Interviewer: What is the target?

Designer: A DUF6455 family protein from Tateyamaria sp., or possibly one domain of it. Our binder is a 68-residue minibinder.

Interviewer: And the site?

Designer: A mostly helical surface that mixes hydrophobic side chains with polar and charged ones. Every structure and binding outcome here is a model's prediction, not a measurement.

Interviewer: The target sequence is: MTTNRLKLFAGIVDQMAHTRGVDLEQAALRGDISTDDISDLVLRCAECTQTQTCQNWLVDQVGTVSDTPRYCRNAHAFRALALASARDT

The starting binder, our baseline, is: NNHLSMAELLRRIFSDLESYIKAGDADSAIRLFREYPFLGRPFRVIVFILGSDTEASKKVLKEIDEAQ

The two are predicted to dock like this:
Amino acid sequence: MTTNRLKLFAGIVDQMAHTRGVDLEQAALRGDISTDDISDLVLRCAECTQTQTCQNWLVDQVGTVSDTPRYCRNAHAFRALALASARDT
Amino acid sequence: NNHLSMAELLRRIFSDLESYIKAGDADSAIRLFREYPFLGRPFRVIVFILGSDTEASKKVLKEIDEAQ
């Protein structure tokens, strides 16, 4: 039960990072994220009440997009990471 | 449904991982990954932050990459 929830939300965080064009390892190399930041991404996702809608949205995306869905608890975090990444490329 | 323990479990997993990497205990870190392989990229990123240049972290990263 608890491990199934961790699997679900860690997977969504990974997929959302990809869809937003955020390379989490590269962000870590730059010092843009900490271990607490990684935990917070997963835990904020676990607070979301739109999980199925989010998964359906993710399946439909081709390439990268400029924003998460409006309801995403990690919208601000991914925006900040995407901006930091754009400055370094 | 045990919502109350998920945040505690995640924090414990990553705290244990941190301890193992800092101690150079790659075998324990690998066992931890094998117990929770579905943490995937989040787990890998934490290993990378904690000690990408250490022999222990390199071994763990190799195991994660081979599992994926």

Each variant mutates the binder and is compared with the baseline, the best design so far. What about Leu9Tyr/Phe38Val/Leu39Thr?

Designer: Leu9, in the binder's first helix, rests on target Thr2 and Leu6. In a loop, Phe38 covers target Thr3, Leu6 and Lys7, while Leu39 grazes target Leu6 and Ala10. Predicted binding is sharply reduced, with no reliable placement of the binder. All three mutations alter hydrophobic groups around target Leu6, a plausible cause.

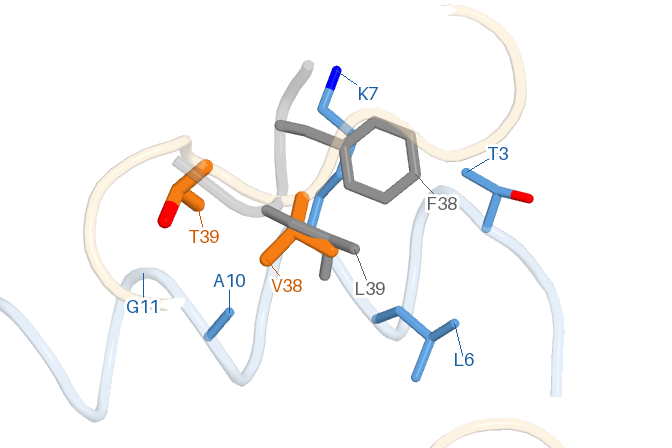
Phe38Val and Leu39Thr near target Thr3, Leu6, Lys7 and Ala10, with old side chains gray, new ones orange and target residues blue. Each close-up shows one of several predicted models, with close polar atoms joined by dashes; a bond that most other predictions lack is treated as absent in the text.

Interviewer: What does Ser5Ala/Arg11Asp/Ile13Met do?

Designer: The original residues only brush target Thr2, Leu43 and Leu6, respectively. The variant underperforms badly in silico and finds no convincing pose. Such light contacts don't explain that, though Asp11 might be repelled by nearby target aspartates.

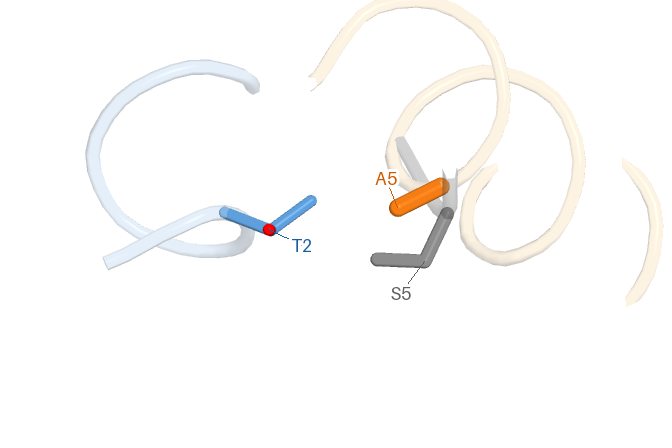
Ser5Ala beside target Thr2.

Interviewer: And Phe38Asn alone, replacing the ring against target Thr3, Leu6 and Lys7?

Designer: It is predicted to destabilize the complex greatly, leaving the binding mode uncertain. A small polar amide probably cannot replace the ring's broad hydrophobic face.

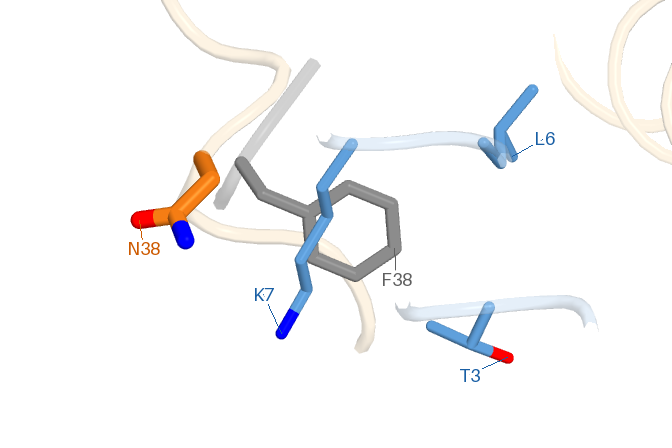
Phe38Asn with target Thr3, Leu6 and Lys7.

Interviewer: How about Phe48Val, in the binder's third helix?

Designer: Phe48 leans on target Leu29. Predicted binding is greatly improved, and this becomes the baseline. Val48 keeps that contact and adds target Glu25 and Ala28, so the compact side chain may let the helix sit closer.

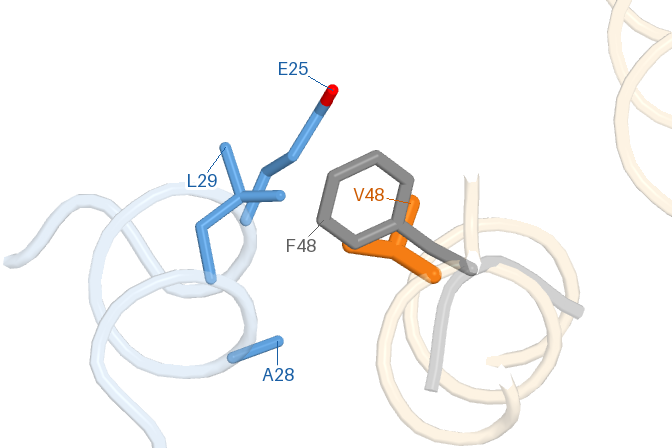
Phe48Val with target Glu25, Ala28 and Leu29.

Interviewer: In this baseline, Leu9 lies against target Leu6. What happens with Leu9Ile?

Designer: It underperforms in silico. Ile9 touches target Thr2 instead of Leu6. The two side chains are equally large, so shape is the likely issue: isoleucine branches nearer the backbone.

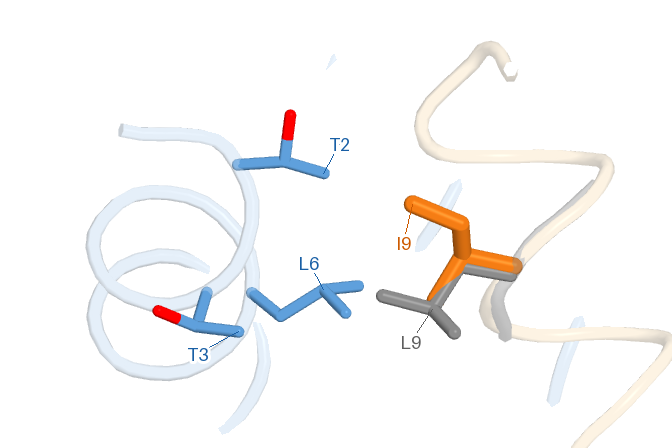
Leu9Ile near target Thr2, Thr3 and Leu6.

Interviewer: And Ala7Pro/Val45Thr?

Designer: Ala7, early in the first helix, meets target Leu43, and Val45, in the third, meets target Leu24 and Ile38. The pair is predicted to stabilize the complex, and both are carried forward. Those contacts persist, while Thr45 and binder Arg44 gain packing against target Glu25. Threonine may suit this partly polar spot, and proline often fits a helix's first turn, but their effects can't be separated.

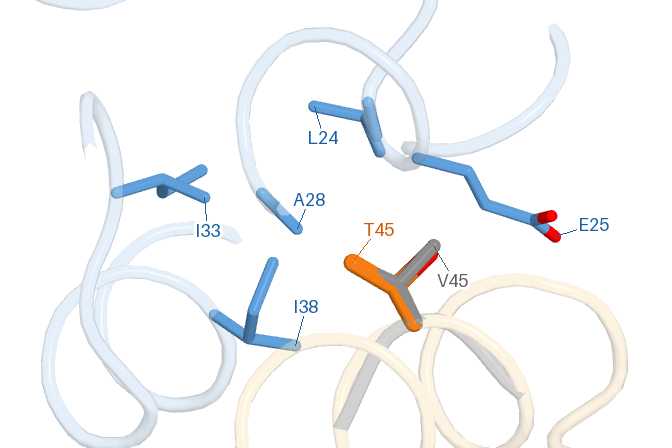
Val45Thr among target Leu24, Glu25, Ala28, Ile33 and Ile38.

Interviewer: What comes of Pro42Ala/Leu50Val/Ser52Pro?

Designer: In the third helix, Pro42 skims target Ala10, Asp14 and Ile38, and Leu50 rests on target Thr35. Loop residue Ser52 just reaches target Leu29. This variant outperforms the baseline in silico and replaces it.

The new residues hardly touch the target, and binder Thr45, Ile46 and Ile49 lose some packing. However, binder Arg11 gains a salt bridge to target Asp36 and a hydrogen bond to Ser39, and binder Phe14 reaches target Thr35. The benefit may come indirectly, from a shift in how the binder sits.

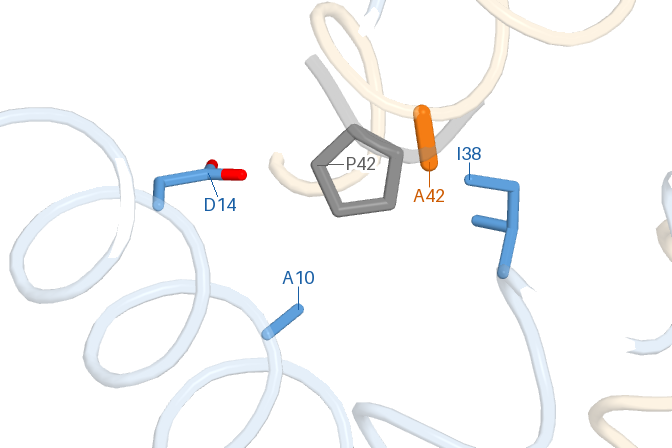
Pro42Ala near target Ala10, Asp14 and Ile38.

Interviewer: Consider Met6Tyr/Leu10Tyr/Glu18His, all in the first helix.

Designer: Met6 spans target Thr2, Arg5, Leu6, Phe9 and Ala46. Leu10 nestles among target Leu6, Ser39, Val42 and Leu43, and Glu18 hydrogen-bonds to target Thr35. Predicted binding is much reduced, and no dependable pose emerges. The bulky tyrosines may crowd the interface.

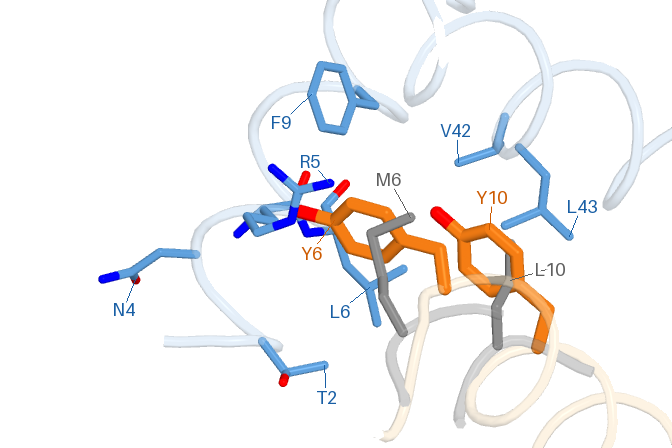
Leu10Tyr and Met6Tyr laid onto the earlier design's pose, near target Arg5, Leu6, Phe9, Val42 and Leu43.

Interviewer: Where does Phe14Tyr/Glu18Ala/Ile49Phe lead?

Designer: Phe14 lies on target Thr35, Ile38 and Ser39, Glu18 bonds to that same threonine, and Ile49 contacts target Ala28, Ile33 and Ser34. The variant falls far short, underperforming heavily in silico. Tyr14 loses target Thr35, Ala18 barely reaches it, and Phe49 loses target Ala28. The looser hold around that threonine may contribute.

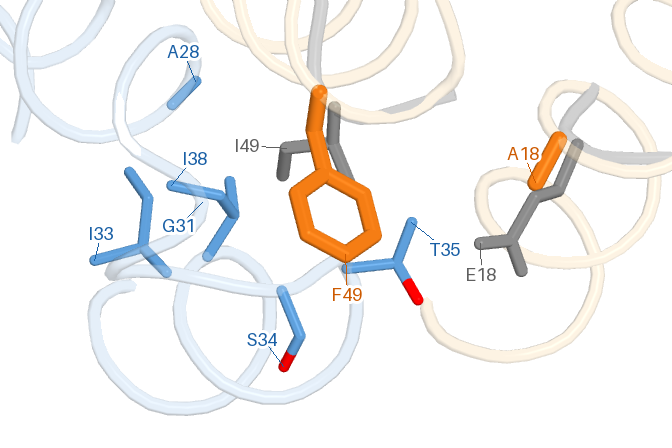
Ile49Phe and Glu18Ala near target Ala28, Ile33, Ser34 and Thr35.

Interviewer: And Leu10Ser/Arg41Trp/Ile46Ala?

Designer: Leu10 sits in its hydrophobic cluster, while the third helix's Arg41 and Ile46 touch target Asp14 and Thr35, respectively. Predicted binding is reduced. Trp41 spreads over target Ala10, Val13, Asp14, Leu24, Ile38 and Val42, and hydrogen-bonds to Ala10's backbone. But Ser10 offers only a hydrogen bond to target Ser39, and Ala46 scarcely makes contact. The new packing apparently doesn't repay what is lost.

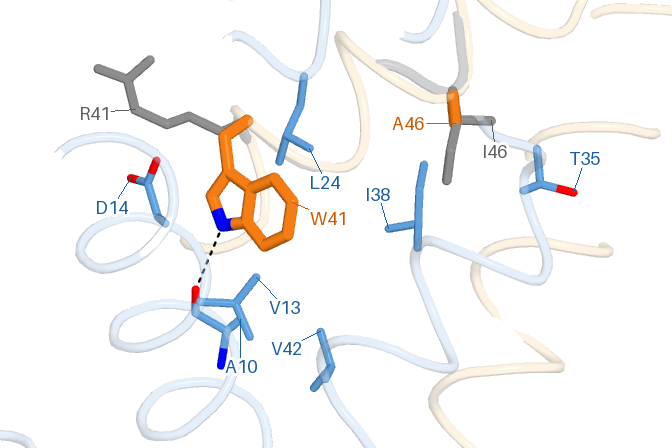
Arg41Trp and Ile46Ala with target Ala10, Val13, Asp14, Leu24, Thr35, Ile38 and Val42.

Interviewer: What about Ile46Asn by itself, at that contact with target Thr35?

Designer: The complex is predicted to be strongly destabilized. Asn46 keeps the contact and adds a hydrogen bond, and binder Arg41 gains a salt bridge to target Asp14. Yet binder Glu18 lets go of target Thr35, and binder Arg11 loses its bond to target Ser39. Hydrophobic bulk here may support the neighboring polar contacts.

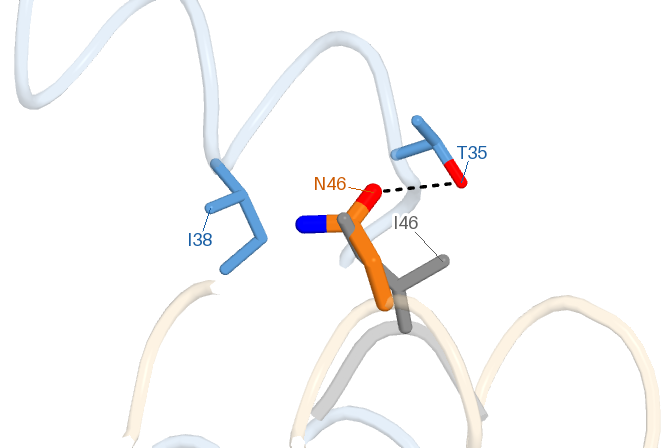
Ile46Asn with target Thr35 and Ile38.

Interviewer: How does Met6Thr/Arg44Glu fare?

Designer: Met6 covers its broad patch around target Leu6, and Arg44, in the third helix, forms a salt bridge with target Glu25. The pair underperforms in silico. Thr6 retreats to target Met1 and Leu6, hydrogen-bonding to Met1's backbone. Glu44 puts a negative charge beside target Glu25, so repulsion is a likely contributor.

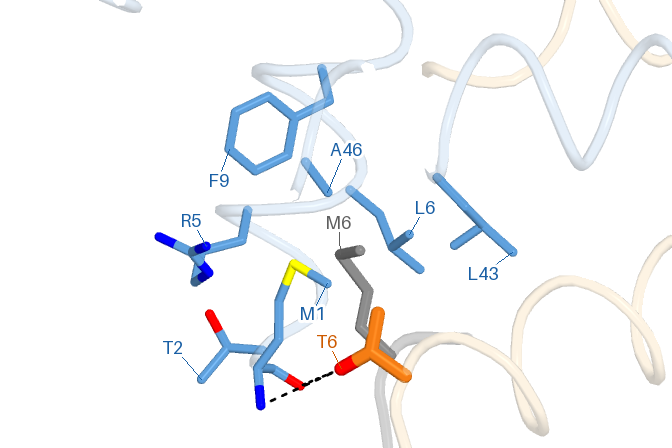
Met6Thr near target Met1, Thr2, Arg5, Leu6 and Phe9.

Interviewer: And Asn2Glu, in the binder's opening loop?

Designer: Asn2 has no lasting contact with the target. Predicted binding is essentially unchanged, so the baseline stays. Glu2 also stays clear, which probably explains the indifference, although binder Leu9 slips off target Leu6.

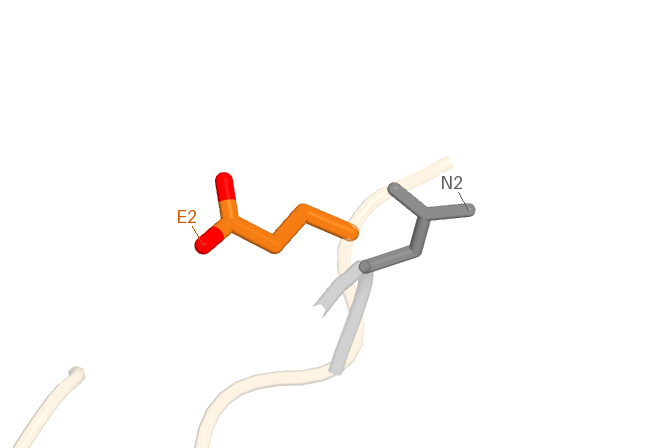
Asn2Glu, with no target residue close enough to draw.

Interviewer: What of Ser5Asp/Ile13Met/Phe38Trp?

Designer: Ser5 and Ile13 lightly touch target Thr2 and Leu6, respectively, and Phe38 covers target Thr3, Leu6 and Lys7. Together the mutations are predicted to destabilize the complex. Asp5 and Met13 make no stable contact, Trp38 misses target Thr3, and binder Met6 and Leu9 lose packing. The larger ring may unsettle this region, though it isn't tested alone.

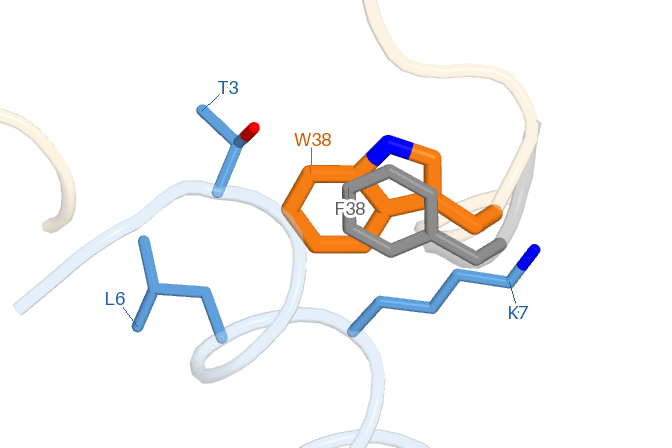
Phe38Trp with target Thr3, Leu6 and Lys7.

Interviewer: Take Leu9Phe/Val48Pro. Leu9 meets target Thr2 and Leu6, and Val48 meets target Ala28 and Leu29.

Designer: Predicted binding is drastically reduced, without a trustworthy pose. Proline could distort the third helix, or phenylalanine could be too large at position 9.

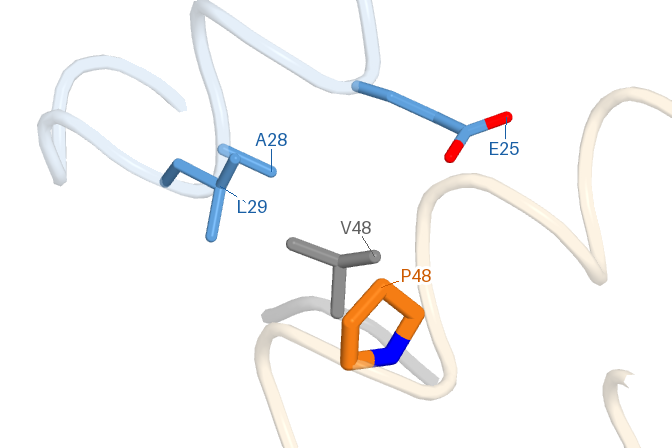
Val48Pro laid onto the earlier design's pose, near target Glu25, Ala28 and Leu29.

Interviewer: And Arg11His/Phe38Met/Arg41Leu?

Designer: Arg11 now forms salt bridges with target Asp36 and Asp40 and bonds to Ser39. Phe38 holds its usual patch, and Arg41 touches target Asp14. In silico, the variant underperforms. His11 merely grazes target Ser39 and Leu43, Met38 retains only target Lys7, and Leu41 still meets Asp14. Lost salt bridges and thinner packing are both plausible causes.

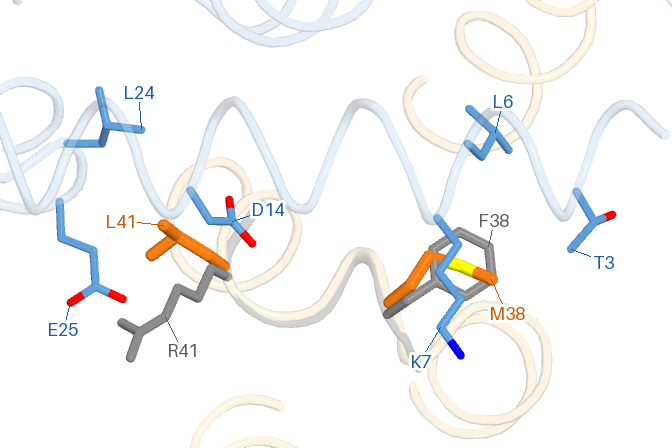
Phe38Met and Arg41Leu near target Thr3, Leu6, Lys7 and Asp14.

Interviewer: What happens with Met6Glu/Arg41Lys/Lys62Arg?

Designer: Met6 spans target Thr2, Arg5, Leu6, Phe9 and Ala46, Arg41 touches target Asp14, and Lys62, in the fourth helix, makes no regular contact. Predicted binding is about unchanged, and the baseline stands. Glu6 touches only target Arg5 and Leu6, but its new salt bridge to Arg5 may offset the lost packing. Lys41 keeps the Asp14 contact, and Arg62 remains uninvolved.

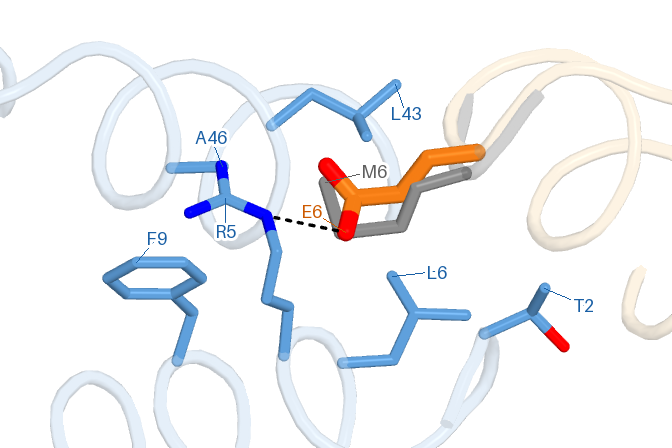
Met6Glu near target Thr2, Arg5, Leu6, Phe9 and Ala46.

Interviewer: How about Arg11Gly/Val48Ile?

Designer: Arg11 engages target Asp36, Ser39 and Asp40, and Val48 sits against target Ala28 and Leu29. A large destabilization of the complex is predicted, with no clear binding mode. Glycine removes the salt bridges and tends to weaken helices, though isoleucine's extra bulk could also matter.

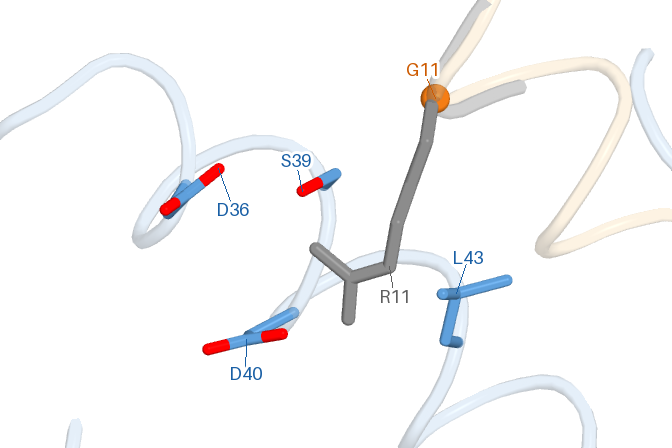
Arg11Gly laid onto the earlier design's pose, near target Asp36, Ser39, Asp40 and Leu43.

Interviewer: And Leu10Phe/Arg44Ala/Ile49Phe?

Designer: Leu10 fits among target Leu6, Ser39, Val42 and Leu43, Arg44 pairs with target Glu25, and Ile49 meets target Ala28, Ile33 and Ser34. The variant underperforms by a wide margin in silico and has no credible pose. The added rings may crowd sites suited to aliphatic chains, while alanine cannot form the salt bridge.

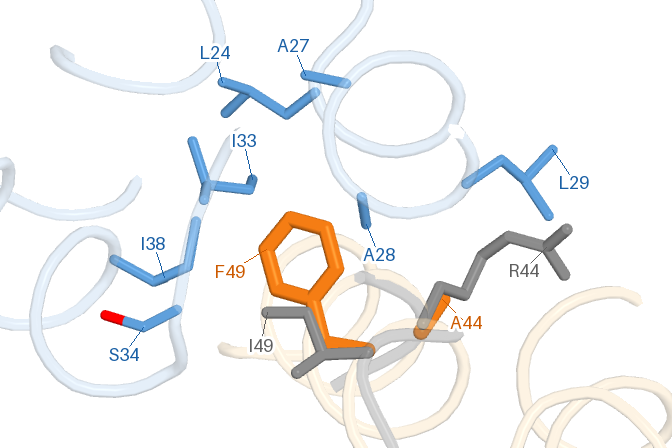
Ile49Phe and Arg44Ala laid onto the earlier design's pose, near target Leu24, Ala28, Leu29, Ile33 and Ser34.

Interviewer: Which design is best overall?

Designer: The one carrying Ala7Pro/Pro42Ala/Val45Thr/Phe48Val/Leu50Val/Ser52Pro. It far outperforms the start in silico, and its interface is modelled with confidence.

Its sequence is: NNHLSMPELLRRIFSDLESYIKAGDADSAIRLFREYPFLGRAFRTIVVIVGPDTEASKKVLKEIDEAQ

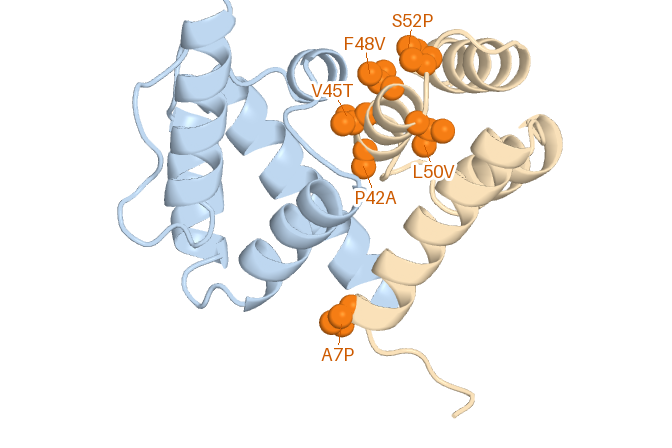
The final complex, with the target pale blue, the binder pale orange and side chains that differ from the start as orange spheres.

Interviewer: So what does this target want from a binder?

Designer: The predictions favor well-fitted hydrophobic groups around target Leu6: leucine at binder positions 9 and 10, and phenylalanine at 38. Position 6 takes methionine, or possibly a glutamate paired with target Arg5. Around target Thr35, they favor binder Phe14, Ile46 and the hydrogen-bonding Glu18.

Further along, compact binder Val48 suits target Ala28 and Leu29, with binder Thr45 and Ile49 packing nearby. The target's acidic residues appear to want arginines, at binder position 11 for Asp36 and Asp40, and at 44 for Glu25.

Single mutations argue against asparagine at binder positions 38 and 46, isoleucine at 9 and phenylalanine at 48. Combined mutations suggest, less firmly, avoiding aromatic rings at 9, 10 and 49, proline at 48, and the loss of either of those arginines. Here, an added hydrogen bond is not by itself a reason to expect tighter binding.